# Side-chain changes in a minibinder against a Tat pathway signal protein

The target was a Tat pathway signal protein from Alphaproteobacteria.

Target sequence: MTNSTRRSTLVLSAATIGAAALSPLLAPQRAQAAEGKGEGKGEAAGEPLVAELTNVVLPIARNGALVNYVFVTLKIRMTDLNAATYVREQHFFVRDGITRATGRNPIPEGKGPNTYDSAAIVRVVTQAVTAMKPGLRVARVSLEQVAFMRR

Starting binder sequence: DEELIQRLLGFFRRAEAKSGLMAQYIAHAAKSFFNQFLQNHDTPENRRRIRAGVSPLLEHPDATVREVAREFLARLD

Predicted structure:
């Protein structure tokens, strides 16, 4: 199946302003910088806009040296159903992109042991998705089932 | 399809080229990808190619990487 939108002109337009303050539905949202605890209440099961990536492994580094790695479930909320479907179908490439990026630049440790920089994770995931198809817009990245490998 | 398996085999090569926590991390990432891949792409040919790609990890210097490799091979039987 070939989906080439070669004219997918840069929609760099930032229509991500919550202009419709009373529109609670699919309003696009910027990838959110979590405060070191991917507050993943977990999107409800069956959420059509969310692409779920289970068992993602992320390396954690302090001062450039790997000190841990963590298993997470990523909940990637897209701005529309077609985008979410695309990410689900292409999730292997998203996983690969995350692994390559974090292999080059591991996720910084947060404050104290068994912590992480959630904003860095959101950034890496968003970049991996956008690299697949630049027109894709990530509304939110949440982490669930966080399990550190080392204590 | 072919692109997906090449990416999985790429995980094996990257894990083979690394040591320490990095190799362990990549091996676990490969395991996650492998489990998801087989859910939708489990064919005799794919199993053969995965077996061939993972086999070199049995000789990896890191014991955790070797253990993960043994788990891969056991799941392919």
């Amino acid at each position: 199946m070939t989906n080439s939108t070669r004219r997918s002109t840069l929609v760099l337009s930032a229509a991500t302003i919550g202009a419709a303050a009373l529109s609670p539905l699919l309003a696009p949202q910027r990838a959110q910088a979590a405060e070191g605890k991917g507050e993943g209440k977990g999107e409800a099961a069956g959420e059509p806009l969310v692409a779920e990536l289970t068992n993602v492994v992320l390396p954690i580094a302090r001062n450039g040296a790997l000190v841990n790695y963590v298993f997470v479930t990523l909940k990637i909320r897209m701005t529309d159903l077609n985008a979410a479907t695309y990410v689900r179908e292409q999730h292997f490439f998203v996983r690969d992109g995350i692994t390559r990026a974090t292999g080059r630049n591991p996720i910084p440790e947060g404050k104290g042991p068994n912590t992480y920089d959630s904003a860095a994770i959101v950034r890496v995931v968003t970049q991996a998705v956008t690299a697949m198809k630049p027109g894709l817009r990530v509304a939110r990245v949440s982490l669930e089932q966080v399990a550190f490998m080392r204590r | 399809d072919e692109e997906l398996i090449q990416r999985l085999l790429g995980f094996f090569r990257r894990a083979e080229a690394k040591s320490g926590l990095m190799a362990q991390y990549i091996a676990h990432a490969a395991k996650s990808f492998f489990n998801q891949f087989l859910q939708n792409h489990d064919t005799p040919e794919n199993r053969r190619r995965i077996r061939a790609g993972v086999s070199p990890l049995l000789e990896h210097p890191d014991a955790t990487v070797r253990e993960v490799a043994r788990e891969f091979l056991a799941r392919l039987d």

All structures and effects on binding were computed, and none was tested by experiment.

## Step 1. F11→L/Q24→M

F11→L/Q24→M reduced predicted target engagement relative to the starting design, which remained the running best. On the binder, F11 in helix 1 had rested against target T99, and Q24 in helix 2 had hydrogen-bonded to target Y69. Methionine cannot readily replace that bond, but the variant could not be placed reliably on the target, leaving the cause uncertain.

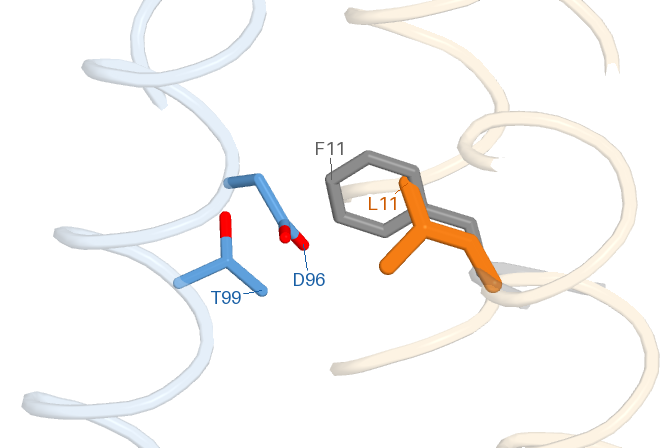
F11→L near target D96 and T99, with the old side chain gray, the new one orange and target residues blue. Throughout, dashed lines are the polar contacts of just the one model drawn; the text counts only contacts that most of the models share.

## Step 2. E3→N/F11→W/L21→I

E3→N/F11→W/L21→I, when placed in the running best, left predicted binding about where it was and was not kept. Tryptophan reached beyond target T99 to R95 and D96, hydrogen-bonding to the latter. Meanwhile, asparagine lost the contact with target F93, and isoleucine retained target L66 and Y69 but gave up V67 and R150. Gains and losses may have cancelled.

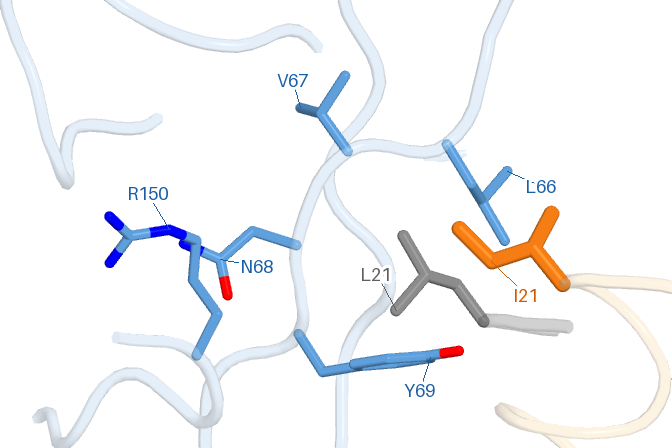
L21→I beside target L66, V67, Y69 and R150.

## Step 3. Y25→A/H41→F

What Y25→A/H41→F did to predicted binding was weaken it greatly, and the pair was discarded. Binder Y25 had lain across target V57, L58, P59 and Y69, with hydrogen bonds to T102 and the backbone of T99. Binder H41, in a loop, had only grazed target F92. No dependable complex emerged to show which change was responsible.

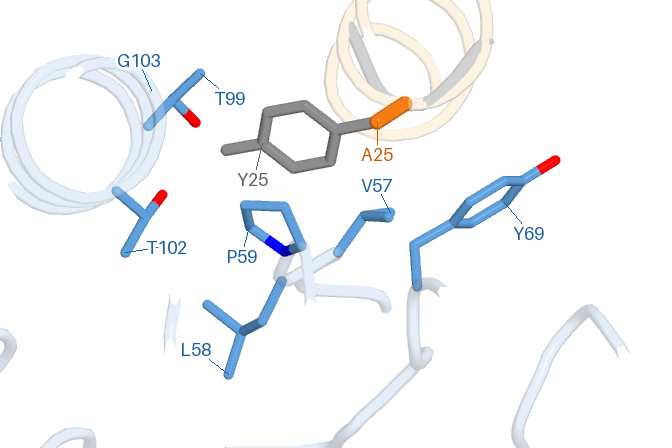
Y25→A, with the variant laid onto the earlier pose, among target V57, P59, Y69, T99 and T102.

## Step 4. E3→D/Y25→A

In the E3→D/Y25→A variant, predicted binding was far stronger, making it the new running best. Aspartate preserved the contact with target F93. Alanine gave up the tyrosine's hydrogen bonds and touched only target Y69, yet binder M22 now reached target P59 and G103, and binder A29 met target V57.

Removing the bulky ring plausibly let helix 2 settle closer, although neither change was tested alone. Because the preceding variant also carried A25, its poor result probably involved H41→F.

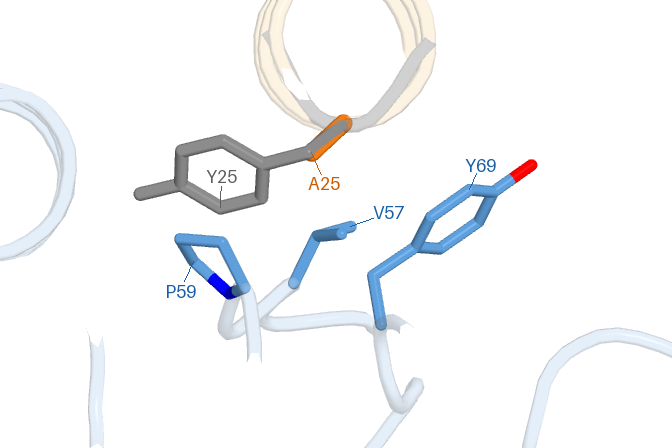
Y25→A, with the old binder laid onto the new pose, near target V57, P59 and Y69.

## Step 5. D3→E/F11→V/Q36→D

The D3→E/F11→V/Q36→D variant, modelled with the target, appeared to be a stronger binder and became the running best. The restored glutamate still met target F93. Valine only brushed target D96, where phenylalanine had pressed against D96 and T99. Position 36 exchanged its contact with target F92 for a hydrogen bond to H91.

Elsewhere, binder S32 and F33 gained contact with target R95, and F33 also with D96, while binder F37 left target F92. The smaller side chains may have allowed a better fit, but no single change could be credited.

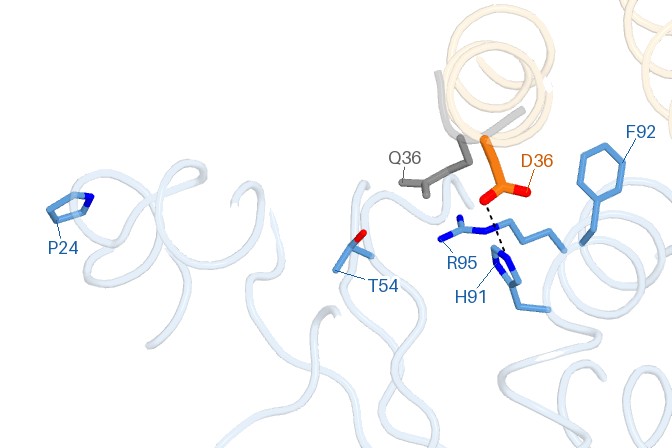
Q36→D beside target T54, H91, F92 and R95.

## Step 6. R7→I/Q24→I

The effect of R7→I/Q24→I on predicted engagement was a sharp reduction, so the running best stood. Both isoleucines stayed in contact with the target, but R7's salt bridge to target D96 and Q24's hydrogen bond to target Y69 disappeared. Nonpolar contact apparently could not substitute for one or both of these polar pairings.

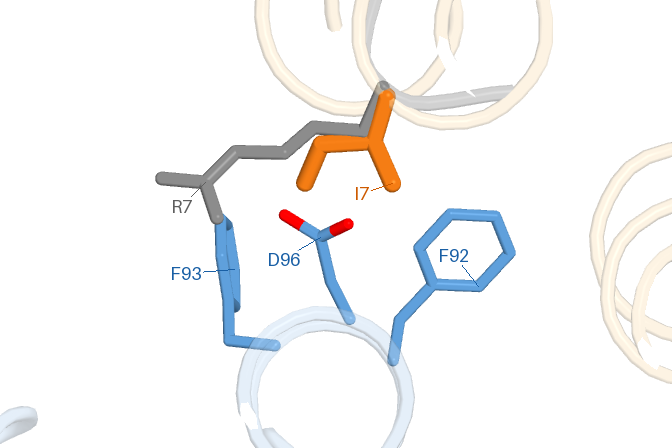
R7→I, with the old binder laid onto the new pose, near target F92, F93 and D96.

## Step 7. L21→I/Q24→M/S32→T

L21→I/Q24→M/S32→T, introduced into the running best, shifted predicted binding very unfavorably and was dropped. Binder L21 had nestled among target L66, V67, Y69 and R150, while Q24 and S32 had hydrogen-bonded to target Y69 and the N55 backbone, respectively. The variant had no credible placement. Since I21 had been tolerated in step 2, suspicion fell more on the other changes.

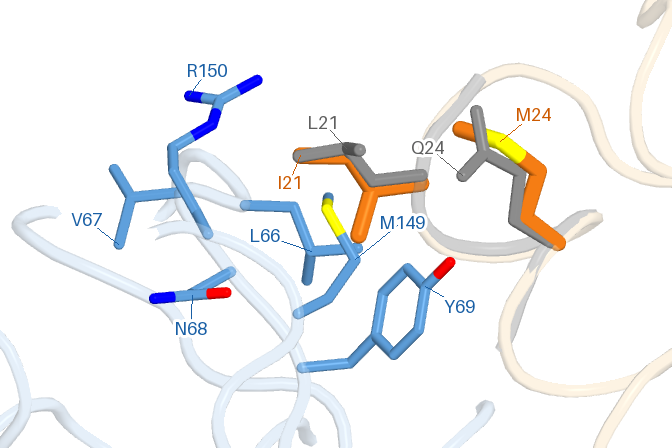
L21→I/Q24→M, with the variant laid onto the earlier pose, near target L66, V67, Y69 and R150.

## Step 8. L21→E/M22→V

L21→E/M22→V greatly weakened predicted binding and was not retained. The original pair had covered a largely nonpolar target patch around L66, with M22 extending to P59 and G103. Burying a charge there would be costly, and valine lacks methionine's reach, though no reliable complex was available to support either explanation.

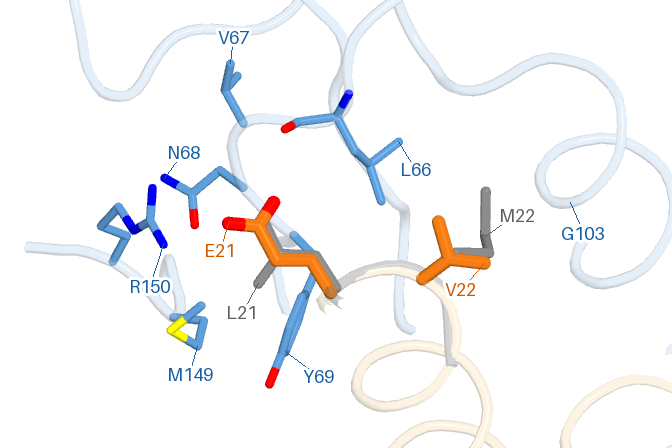
L21→E/M22→V, with the variant laid onto the earlier pose, near target L66, Y69, G103 and R150.

## Step 9. K18→L/M22→E

In the K18→L/M22→E variant, predicted association was far weaker than in the running best, which stayed in place. Binder K18, in a loop, had merely skimmed target G103, whereas M22 had sat against P59, L66 and G103. A carboxylate in that setting seemed the likelier liability, but the variant's position on the target was unresolved.

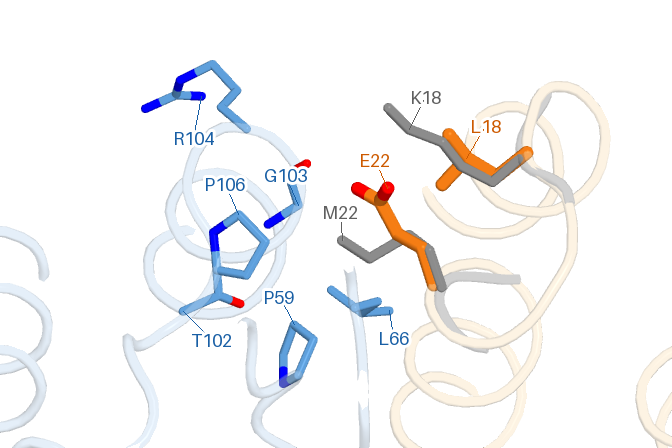
K18→L/M22→E, with the variant laid onto the earlier pose, near target P59, L66 and G103.

## Step 10. L4→I/F72→M

Modelled in complex, the L4→I/F72→M variant appeared to bind more strongly, and both changes were carried forward. Isoleucine met target F92 and F93 as leucine had, and position 72 in helix 4 made no lasting target contact before or after.

The differences lay elsewhere. Binder F37 and H41 came against target F92, binder S32 shifted its packing from target R95 to N55, and binder F33 left target D96. An adjustment of the helical bundle was possible, but contacts at the changed positions did not explain the gain.

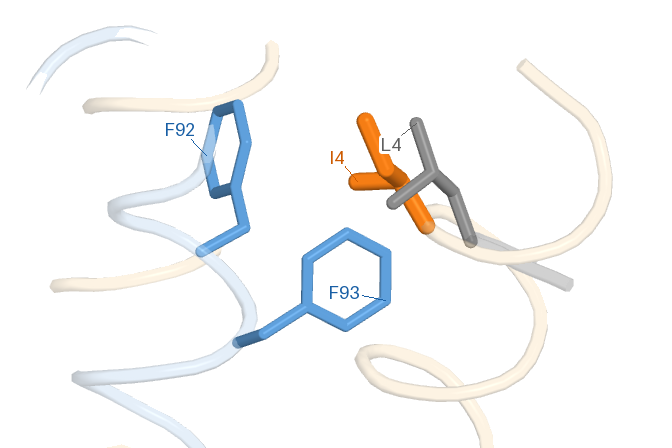
L4→I beside target F92 and F93.

## Step 11. E3→L/F37→Y

With E3→L/F37→Y, predicted engagement was comparable to that of the running best, and neither change was adopted. Leucine still touched target F93, and tyrosine still lay against target F92. Position 3 seemed not to need a charge, and the ring at 37 seemed to tolerate a hydroxyl.

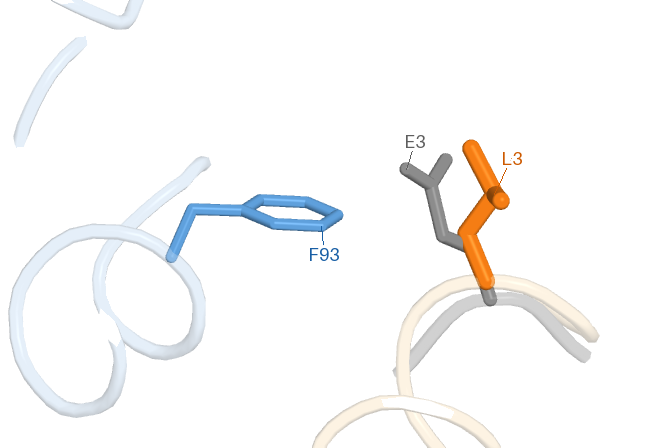
E3→L beside target F93.

## Step 12. I4→M/A29→Y/D36→Q

Placed in the running best, I4→M/A29→Y/D36→Q lowered predicted binding steeply and was set aside. Methionine retained target F92 and F93, while tyrosine added contacts with target R95 and T99 and a hydrogen bond to the D96 backbone. Binder D36 had by now formed a salt bridge with target R95, which glutamine replaced with a hydrogen bond.

Binder R7, S32 and H41 also lost their packing against target D96, N55 and F92, respectively. The large ring may have pushed the surfaces apart, and the missing charge may have contributed.

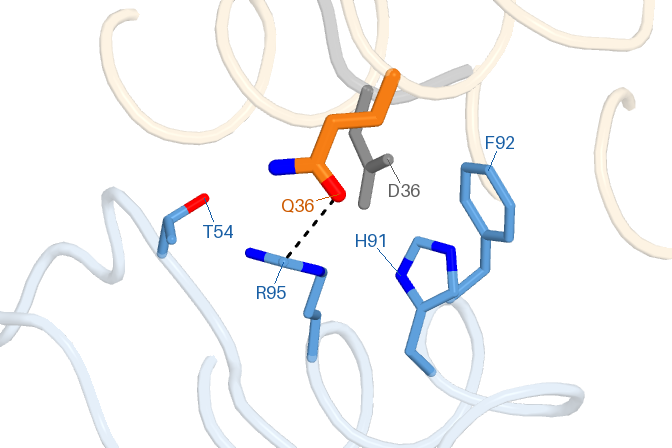
D36→Q among target T54, H91, F92 and R95.

## Step 13. V11→L/Q24→L/A25→M

What V11→L/Q24→L/A25→M did was weaken predicted binding severely, leaving the running best unchanged. Binder position 11 remained marginal, and L24 could not hydrogen-bond to target Y69. M25 reached target V57 and P59, but binder M22 lost P59, and binder R14 lost its salt bridge to target D96. Renewed bulk at 25 may have compounded the loss of the hydrogen bond.

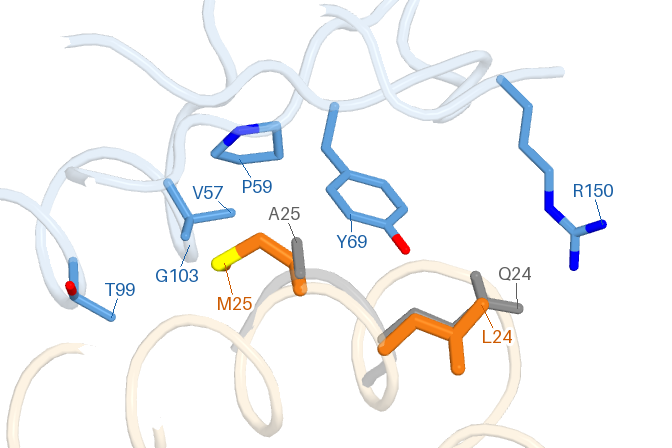
Q24→L/A25→M near target V57, P59 and Y69.

## Step 14. I4→M/F37→A

In the I4→M/F37→A variant, the computed hold on the target was far weaker, and the pair was dropped. Methionine kept target F92 but lost F93, alanine made no sustained contact, and binder H41 also left F92. New contacts made by binder R7, S32 and F33 apparently could not offset the poorer coverage of these aromatic rings.

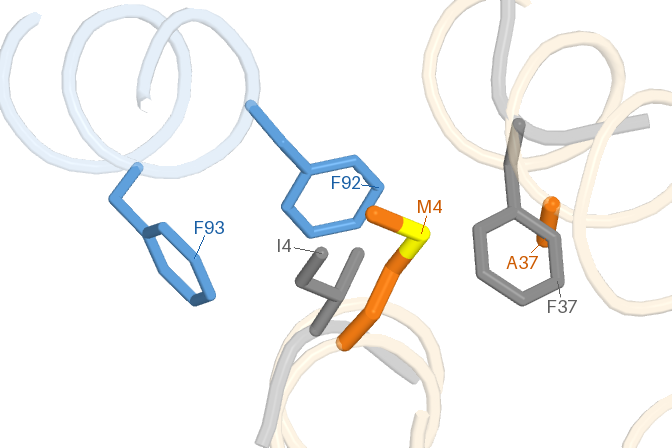
I4→M/F37→A beside target F92 and F93.

## Step 15. Q24→N/T64→L

The modelled Q24→N/T64→L variant appeared to be a much weaker binder and was not kept. Asparagine still touched target Y69 but made no hydrogen bond, presumably because its amide sits on a shorter side chain. Binder position 64 only grazed Y69 in either form, although an effect on the binder's fold could not be excluded.

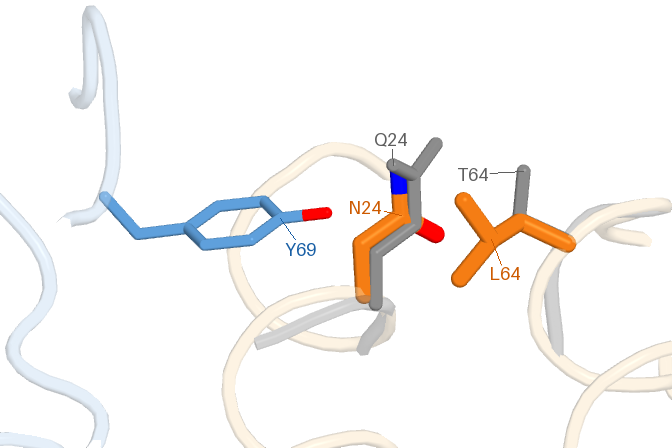
Q24→N/T64→L, with the old binder laid onto the new pose, near target Y69.

## Step 16. M22→D/Q24→E/D36→Q

M22→D/Q24→E/D36→Q greatly reduced predicted engagement, and the running best was retained. D22 kept target L66 but lost P59 and G103. E24 traded the hydrogen bond to target Y69 for a salt bridge to R151, while Q36 traded the salt bridge to target R95 for a hydrogen bond to T54. The new pairings seemed poor compensation for those lost.

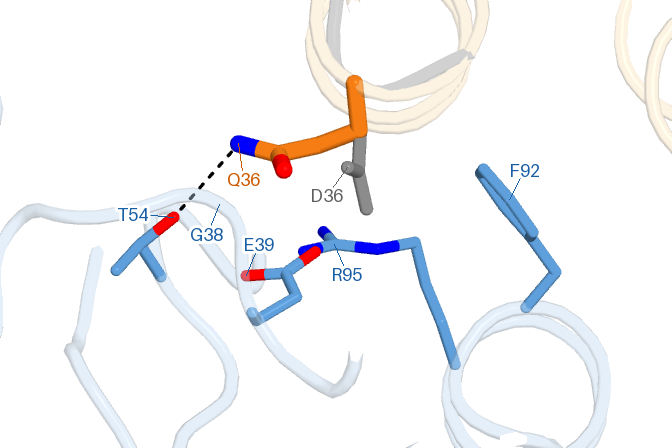
D36→Q, with the old binder laid onto the new pose, near target T54, F92 and R95.

## The final design and what the target favored

The best design overall came from step 10. It carried L4→I/F11→V/Y25→A/Q36→D/F72→M and was predicted to bind far better than the start, with a confidently modelled interface.

Final binder sequence: DEEIIQRLLGVFRRAEAKSGLMAQAIAHAAKSFFNDFLQNHDTPENRRRIRAGVSPLLEHPDATVREVAREMLARLD

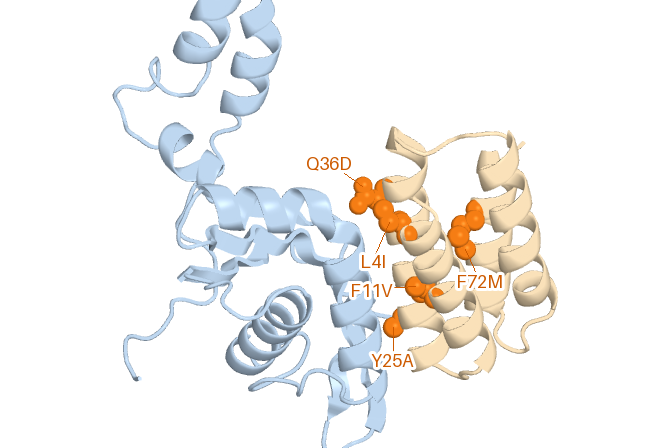
The final complex, with the target pale blue, the binder pale orange and side chains that differ from the start as orange spheres.

The predictions favored nonpolar coverage of two target regions. Binder I4 lay against target F92 and F93, with the rings of binder F33, F37 and H41 also meeting F92. Binder L21 and M22 covered the patch formed by target P59, L66, V67 and Y69. Small residues at binder 25 and 29 appeared to let helix 2 lie close to target Y69 and V57, while position 3 tolerated varied side chains.

The favored polar partners were arginine at binder 7 for target D96, aspartate at 36 for target R95, and glutamine at 24 for target Y69. Binder R14, H28 and S32 added bonds to target D96, Y69 and the N55 backbone, respectively.

The predictions disfavored every variant that replaced binder Q24 or M22, as well as those that put a charge at 21, added bulk to the alanines at 25 or 29, or removed R7 or the ring at 37. Because changes always came in groups, these preferences remained inferences about individual positions.